# Mutations in a minibinder against a prenyltransferase alpha subunit

The target is protein farnesyltransferase/geranylgeranyltransferase type-1 subunit alpha from Strongyloidea.

Target sequence: MADGEEFCTSALYRDNPEWADVKPIYPTKEEDGAVRIAVTEQFRDAFAYLRAVIASGEMSSRVFLLTEDCIQLNPANYTLWQFRRELLKKLNVDLSNELKYLDDIIMQTPKNYQVCFTLRHHRRAVVELIGASAAKNELAFTASVIEDESKNYHAWQYRQWVLRHFVFAGDDVDNAVEAELSFTAKLLFEDPRNNSAWNNRYFVLQTNNKLGDPSTVDNEISLAKRFIEKMPHNESVWNYLAGILLGNGLSSRADVVAFVEDLYERTEASKRAPYLVIGGIP

Starting binder sequence: MTEEEWIEIFKEYLEDYKENGNGELTPMELFEEFLDEIQSKQPVIPSEEVYDKFDELLIEFFQ

Co-folded model of the target and the binder:
């Protein structure tokens, strides 16, 4: 049984003298009739005051705290989070505390896609307000999620957003590229078929215009060869290798051709690789 | 791929899942399988706008 006392211990806003100046706005009969949801008196009361302050445009500390009560009651309400974002800016709220608040809500909220979607959009907006100084923490956060769930697309997409907007736009991009390539290499050692990790390598190189740099391409070919030696039938690494050669094909590289011929001669495993069977060397 | 090509392919994937899937995947799991299928064939990176459209379609599909 959930702890129901947390939901039942709050006084109603209509009974609070500090809110006596606000005239609550309740749903009309038509609005109620369209949505047949059993709601508590507490829910109806808090959202009536929320409607009133949105209508008046009041942006004060008491309104900020009201949004927290409303979020506790319905954390998936997009309008509520949009209004809270306006309050964060107007009141100059400590944005580090807002990130901690989001972490707390995630811990309290059932895994619900709409809630997670709403919280993710809010987090991105908060990080945009903080700026580049947030990047280190957000990279560590996404790395932690990815190490636990290595194909979690929300974490990968958000990580790529942080990299593109703050890290690769900043100073010392070459070191940041190398650090991210090292991060993906660790994941690929653990799971050589992790297409999310291979795709992130491509993202890093393409976004930073490294696919035209011969030494970078040479390094990636060497890496791919090491993975292929251990698992020649691994379609993921062959597809990655073809991708970084930008449509020139595997035969455009004499070192790749020699590697494939040697591999075929030694193991017959090259016969099972889709690029070797399909004639990926013209 | 263009935004329109991404959206069309994803809509087709959702329709196939509705007709032929077992119905047990969460929205996140379904999308992870979609991306893994596309990216297993070639490295491709959706834009932020395309990701937003995917989220909208997932919400609509699972409502």
């Amino acid at each position: 049984m959930a702890d129901g006392e947390e939901f039942c211990t709050s006084a109603l806003y209509r009974d609070n003298p500090e809110w006596a100046d606000v005239k609550p706005i309740y749903p009309t009969k038509e609005e109620d009739g369209a949505v047949r949801i059993a709601v508590t008196e507490q829910f109806r009361d808090a959202f009536a005051y929320l409607r009133a302050v949105i209508a008046s445009g009041e942006m004060s500390s008491r309104v900020f705290l009201l949004t927290e009560d409303c979020i506790q009651l319905n954390p998936a309400n997009y309008t509520l989070w949009q209004f809270r974002r306006e309050l964060l800016k107007k009141l100059n709220v400590d944005l580090s505390n807002e990130l901690k608040y989001l972490d707390d809500i995630i811990m309290q909220t059932p895994k619900n896609y709409q809630v997670c979607f709403t919280l993710r959009h809010h987090r991105r907006a908060v990080v945009e307000l903080i700026g580049a100084s947030a990047a280190k923490n957000e990279l560590a956060f996404t790395a932690s999620v990815i190490e636990d769930e290595s194909k979690n697309y929300h974490a990968w997409q958000y990580r790529q957003w942080v990299l593109r907007h703050f890290v690769f736009a900043g100073d010392d991009v070459d070191n940041a590229v190398e650090a991210e390539l090292s991060f993906t290499a660790k994941l690929l050692f653990e799971d050589p078929r992790n297409n999310s990790a291979w795709n992130n390598r491509y993202f890093v190189l393409q976004t930073n215009n490294k696919l035209g740099d011969p030494s970078t391409v040479d390094n990636e070919i060497s890496l791919a060869k090491r993975f292929i030696e251990k698992m020649p039938h691994n379609e993921s690494v062959w597809n990655y290798l073809a991708g970084i050669l930008l449509g020139n094909g595997l035969s455009s590289r004499a070192d790749v051709v020699a590697f494939v011929e040697d591999l075929y001669e030694r193991t017959e495993a090259s016969k099972r690789a889709p690029y070797l069977v399909i004639g990926g060397i013209p | 791929m263009t935004e329109e090509e991404w959206i069309e392919i994803f809509k087709e994937y959702l329709e196939d899942y509705k007709e032929n899937g077992n119905g047990e995947l969460t929205p996140m799991e379904l999308f992870e399988e979609f991306l893994d299928e596309i990216q297993s064939k070639q490295p491709v990176i959706p834009s932020e706008e395309v990701y937003d459209k995917f989220d909208e379609l997932l919400i609509e599909f699972f409502q």

All structures and binding outcomes here are computed predictions, not experimental measurements.

## Round 1: D36H

Asp36, in the binder's second helix, forms a salt bridge with target Lys151 and a hydrogen bond to target Asn195. Introduced into the binder, D36H lowers the predicted affinity. The variant cannot be placed reliably on the target, so its contacts are unknown, but histidine lacks the negative charge that presumably suits the lysine. The starting design remains the running best.

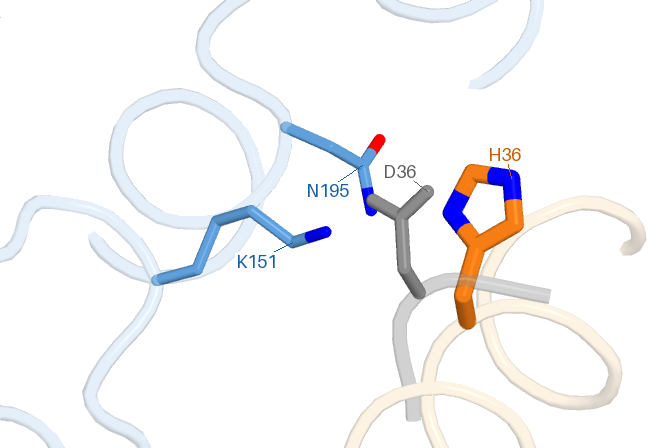
D36H beside target Lys151 and Asn195, with the old side chain gray, the new one orange and target residues blue. Here and below, any dashes link polar atoms that lie close in one sampled model; the discussion ignores those that don't recur across predictions.

## Round 2: F54W

Phe54, in the binder's third helix, has no lasting contact with the target. In the F54W variant, predicted recognition of the target is better. Trp54 has none either, while binder Ile45 gains target Gln206 and binder Met28 loses target Asn152. The larger ring may act indirectly, by adjusting how the helices sit. F54W is carried forward.

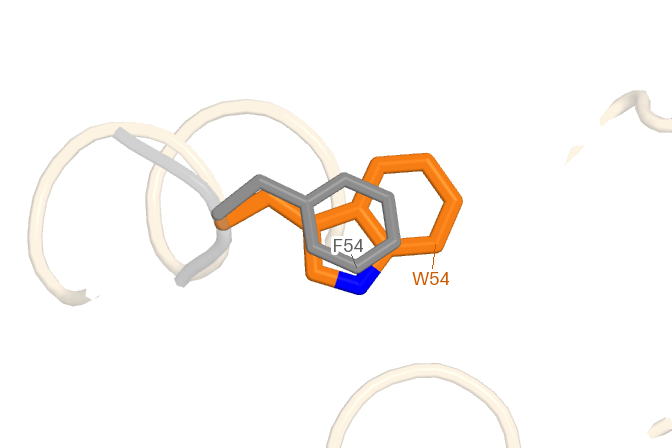
F54W, with no target residue near enough to show.

## Round 3: M28K and Q39F

On the binder's second helix, Met28 rests against target Tyr153 and His154, and Gln39 against target Asn199. The M28K/Q39F variant is predicted to bind more avidly than the running best. Lys28 forms a salt bridge with target Glu149, and Phe39 stays against Asn199. Binder Pro43, Asp55 and Glu56 also gain target Tyr240, His154 and Phe117, respectively. The charge pair and the aromatic surface could each help, but their effects cannot be separated. Both mutations are kept.

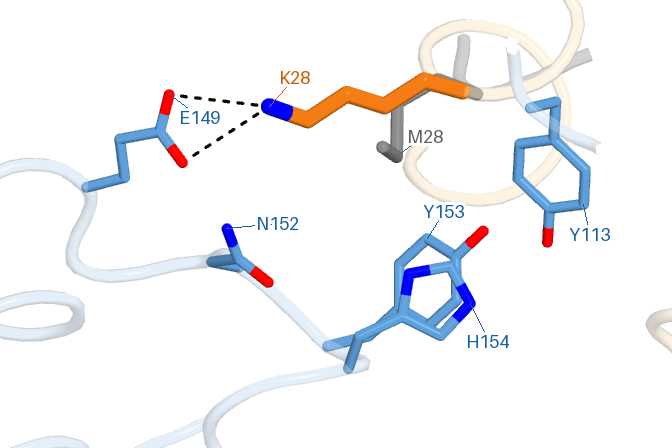
M28K with target Tyr113, Glu149, Asn152, Tyr153 and His154.

## Round 4: F39K

The binder's new Phe39 lies against target Asn199. Of the running best and the F39K variant, the better predicted binder is the running best, by far. Lys39 reaches target Asn195 as well as Asn199, but a flexible, charged chain probably replaces a flat ring poorly here. Phe39 stays.

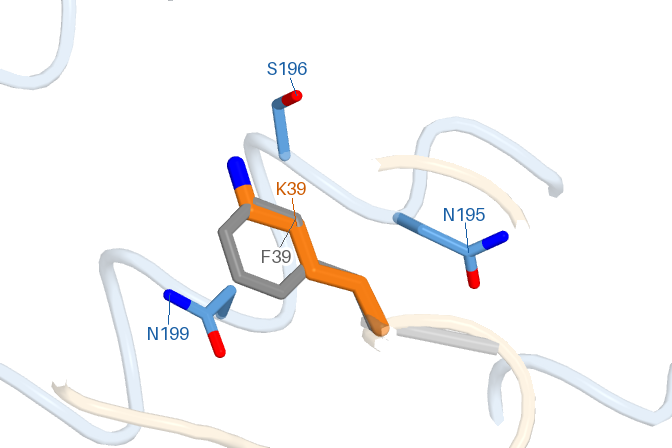
F39K with target Asn195, Ser196 and Asn199.

## Round 5: Y51L

Tyr51, in the binder's third helix, leans on target Gln157. Against the target, the Y51L form is predicted to perform worse than the running best. Leu51 touches target Tyr153 and Gln157, while binder Glu32 loses Tyr153. The site may prefer tyrosine's long, hydroxyl-tipped ring, which is retained.

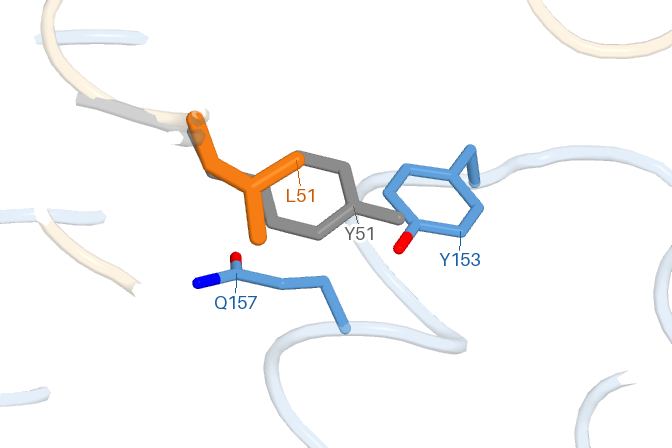
Y51L with target Tyr153 and Gln157.

## Round 6: L58R

Further along the binder's third helix, Leu58 meets the ring of target Tyr113. Introducing L58R compromises the computed affinity. Arg58 hydrogen-bonds to target Tyr153 instead, and binder Pro27 also leaves Tyr113. Binder Glu48 loses a hydrogen bond to target Trp161, and binder Asp52 its salt bridge with target Arg124. A charge in this nonpolar patch seems to unsettle the helix's placement, and Leu58 stays.

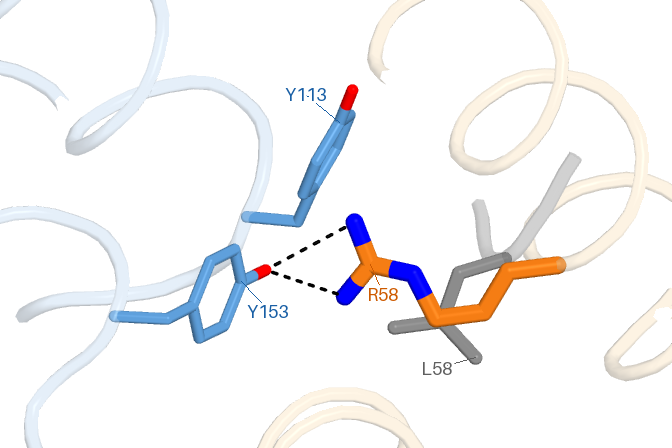
L58R with target Tyr113 and Tyr153.

## Round 7: V44R

Val44, in the loop between the binder's second and third helices, hydrogen-bonds through its backbone to target Asn199. In the V44R variant, modelled recognition is poorer. Arg44 gives up that bond and lies against target Tyr202, while binder Ile45 shifts from Tyr202 to target Gln160 and Asn199. Valine, branched close to the backbone, may hold the loop in shape. The mutation is dropped.

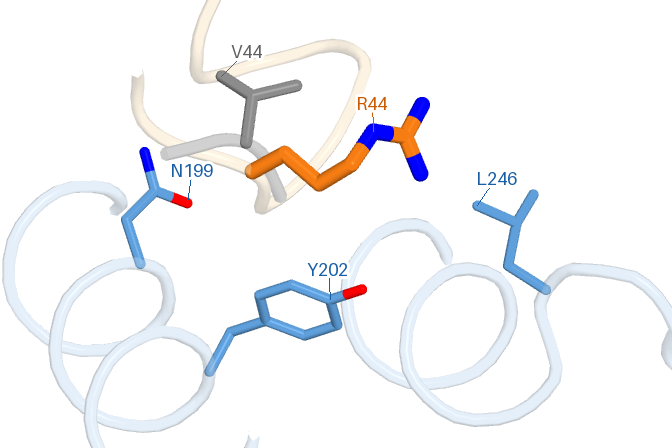
V44R with target Asn199, Tyr202 and Leu246.

## Round 8: V44N

The same binder valine, with its backbone bond to target Asn199, now becomes asparagine. The V44N variant is expected to bind far less avidly than the running best. Asn44 loses the bond and only grazes target Tyr202. Binder Pro43 and Ile45 part from target Tyr240 and Tyr202, respectively, and the backbone bond to target Asn239 passes from binder Ser40 to Phe39. This again suggests that valine organizes the loop, and it stays.

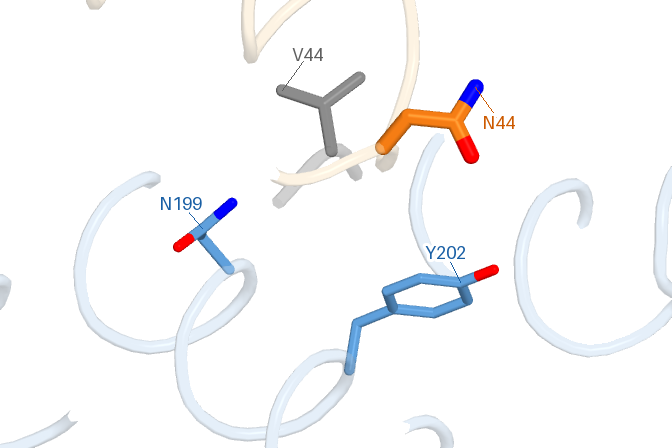
V44N with target Asn199 and Tyr202.

## Round 9: I45L

Ile45, in the same binder loop, nestles among target Tyr202, Phe203 and Gln206. Between the running best and the I45L variant, the prediction strongly favors the running best. Leu45 keeps Phe203 but trades the others for target Asn199. Binder Val44 exchanges its bond to Asn199 for contact with Tyr202, and binder Pro43 loses target Tyr240. Since leucine and isoleucine are isomers, the position of the branch is the likely cause. Ile45 is retained.

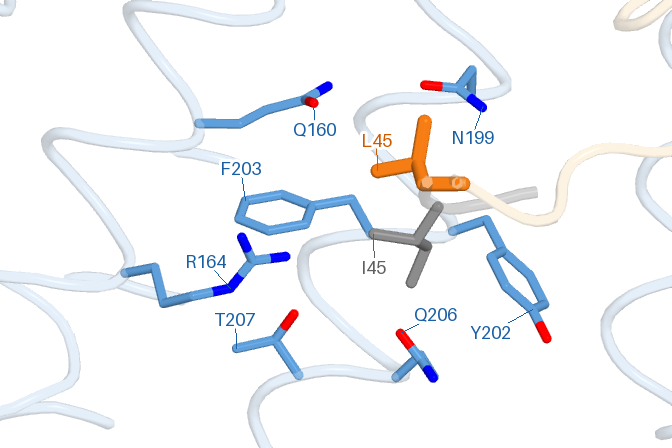
I45L with surrounding target residues, including Asn199, Tyr202, Phe203 and Gln206.

## Round 10: D52S

Asp52, in the binder's third helix, forms a salt bridge with target Arg124 and touches and hydrogen-bonds to target His121. The D52S form performs worse than the running best in the prediction. Ser52 finds no stable partner, and the contacts that binder Pro43, Asp55 and Glu56 gain in round 3 disappear. A short, neutral side chain probably cannot anchor the helix to this basic patch. Asp52 stays.

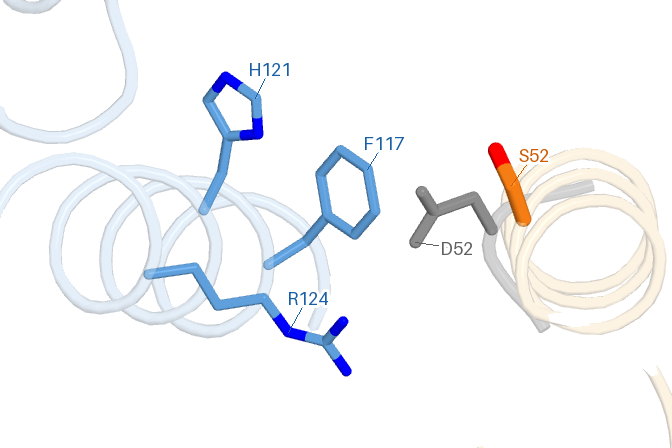
D52S with target Phe117, His121 and Arg124.

## Round 11: L35A

Leu35, in the binder's second helix, presses against target Tyr153. Introduced into the binder, L35A gives a greatly improved predicted affinity. Ala35 still touches Tyr153, which gains binder Tyr51 as a neighbor and loses binder Glu32. A methyl group plausibly lets the target's ring settle where leucine crowds it. L35A joins the running best.

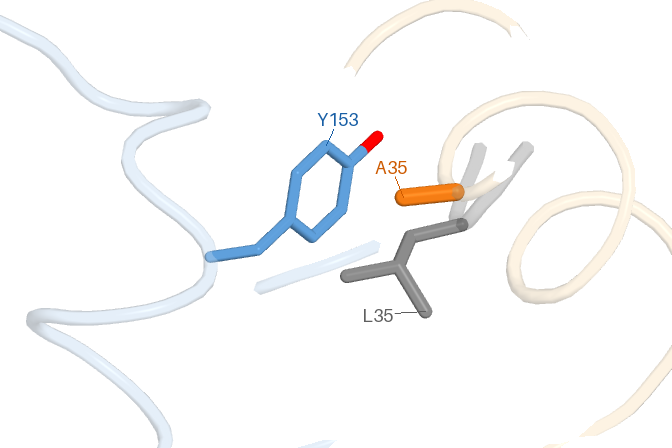
L35A with target Tyr153.

## Round 12: A35R

Binder Ala35, in contact with target Tyr153, now becomes arginine. In the A35R variant, predicted recognition is much poorer. Arg35 keeps Tyr153 and hydrogen-bonds to target Ser196, but binder Phe31 loses target His154 and binder Asp36 loses its salt bridge with target Lys151. Binder Glu32 no longer lies near the like-charged target Glu149, yet arginine's bulk or charge apparently outweighs that relief. Ala35 stays.

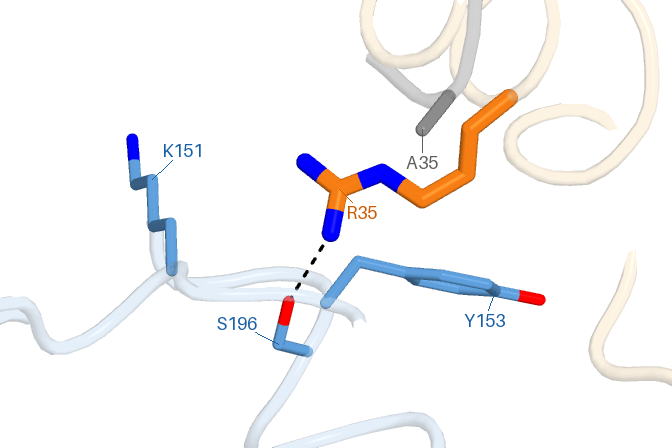
A35R with target Lys151, Tyr153 and Ser196.

## Round 13: E32Q and Y51H

Glu32, in the binder's second helix, sits near target Glu149, while binder Tyr51 touches target Tyr153 and Gln157. The E32Q/Y51H variant is predicted to bind less avidly than the running best. Gln32 hydrogen-bonds to the target backbone at Lys151 and Tyr153, and His51 adds hydrogen bonds to the tyrosine's former partners. However, binder Asp36 loses its bonds to Lys151 and Tyr153, and binder Asp52 leaves target Phe117. The new bonds may not repay those losses, though neither mutation can be blamed alone. Both are dropped.

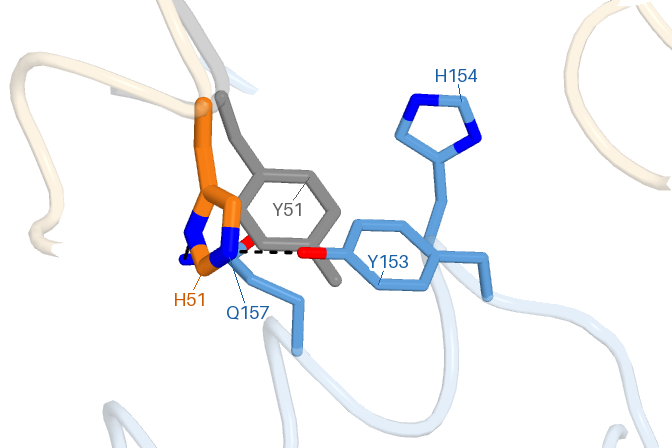
Y51H with target Tyr153, His154 and Gln157.

## Round 14: E48D

Glu48, early in the binder's third helix, lies against target Trp161 and pairs with target Arg164. Of the running best and the E48D variant, the better modelled binder is the running best. Asp48 keeps these partners and adds a hydrogen bond to target Gln157. However, the backbone bond to target Asn199 moves from binder Val44 to Phe39, whose packing there is lost, and binder Ile45 trades target Tyr202 for Gln160. The shorter side chain may pull the loop out of position. Glu48 stays.

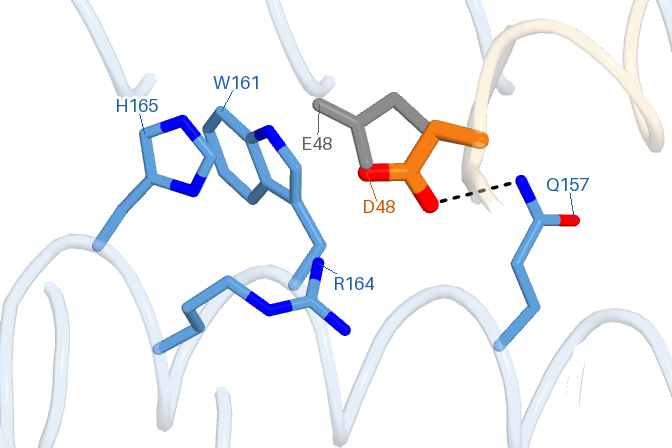
E48D with target Gln157, Trp161, Arg164 and His165.

## Round 15: L58I

Binder Leu58, against target Tyr113, now becomes isoleucine. The L58I form is predicted to perform on a par with the running best. Ile58 preserves the contact, suggesting that either nonpolar shape serves. Backbone bonds to target Asn199 and Asn239 move from binder Val44 and Ser40 to Phe39 and Gln42, respectively. Phe39 loses its packing against Asn199, and binder Ile45 gains target Gln160, so some loop rearrangement appears tolerable. The running best is unchanged.

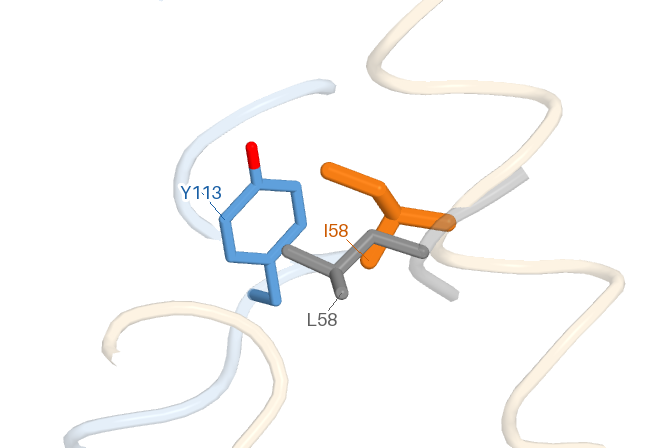
L58I with target Tyr113.

## The design with M28K, L35A, Q39F and F54W

The best design overall carries these four mutations. It is predicted to bind far better than the start, with a confidently modelled interface.

Final binder sequence: MTEEEWIEIFKEYLEDYKENGNGELTPKELFEEFADEIFSKQPVIPSEEVYDKWDELLIEFFQ

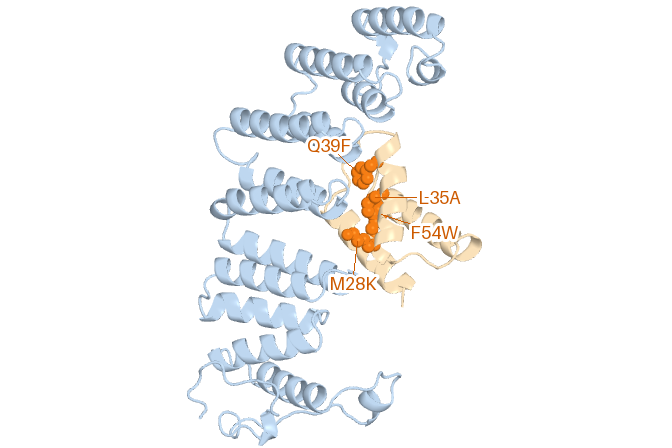
The final complex, with the target pale blue, the binder pale orange and the side chains changed by M28K, L35A, Q39F and F54W as orange spheres.

## What this target wants from a binder

On the binder's second helix, the predictions favor a small residue at 35 against target Tyr153, an acid at 36 for target Lys151, and phenylalanine over lysine at 39. Binder Lys28 complements target Glu149, although its contribution is never isolated.

In the binder's loop, they favor the beta-branched Val44 and Ile45. Every variant that separates position 45 from target Tyr202 fares worse.

On the binder's third helix, they favor the full reach of Glu48 toward target Arg164, tyrosine at 51, an acid at 52 for target Arg124, tryptophan at 54, and leucine or isoleucine at 58 against target Tyr113. Binder Pro27, Phe31, Pro43, Asp55 and Ile59 also line the interface but remain untested.

The predictions disfavor long, positive side chains at binder positions 35, 39, 44 and 58, and new hydrogen bonds that come at the expense of established packing or salt bridges.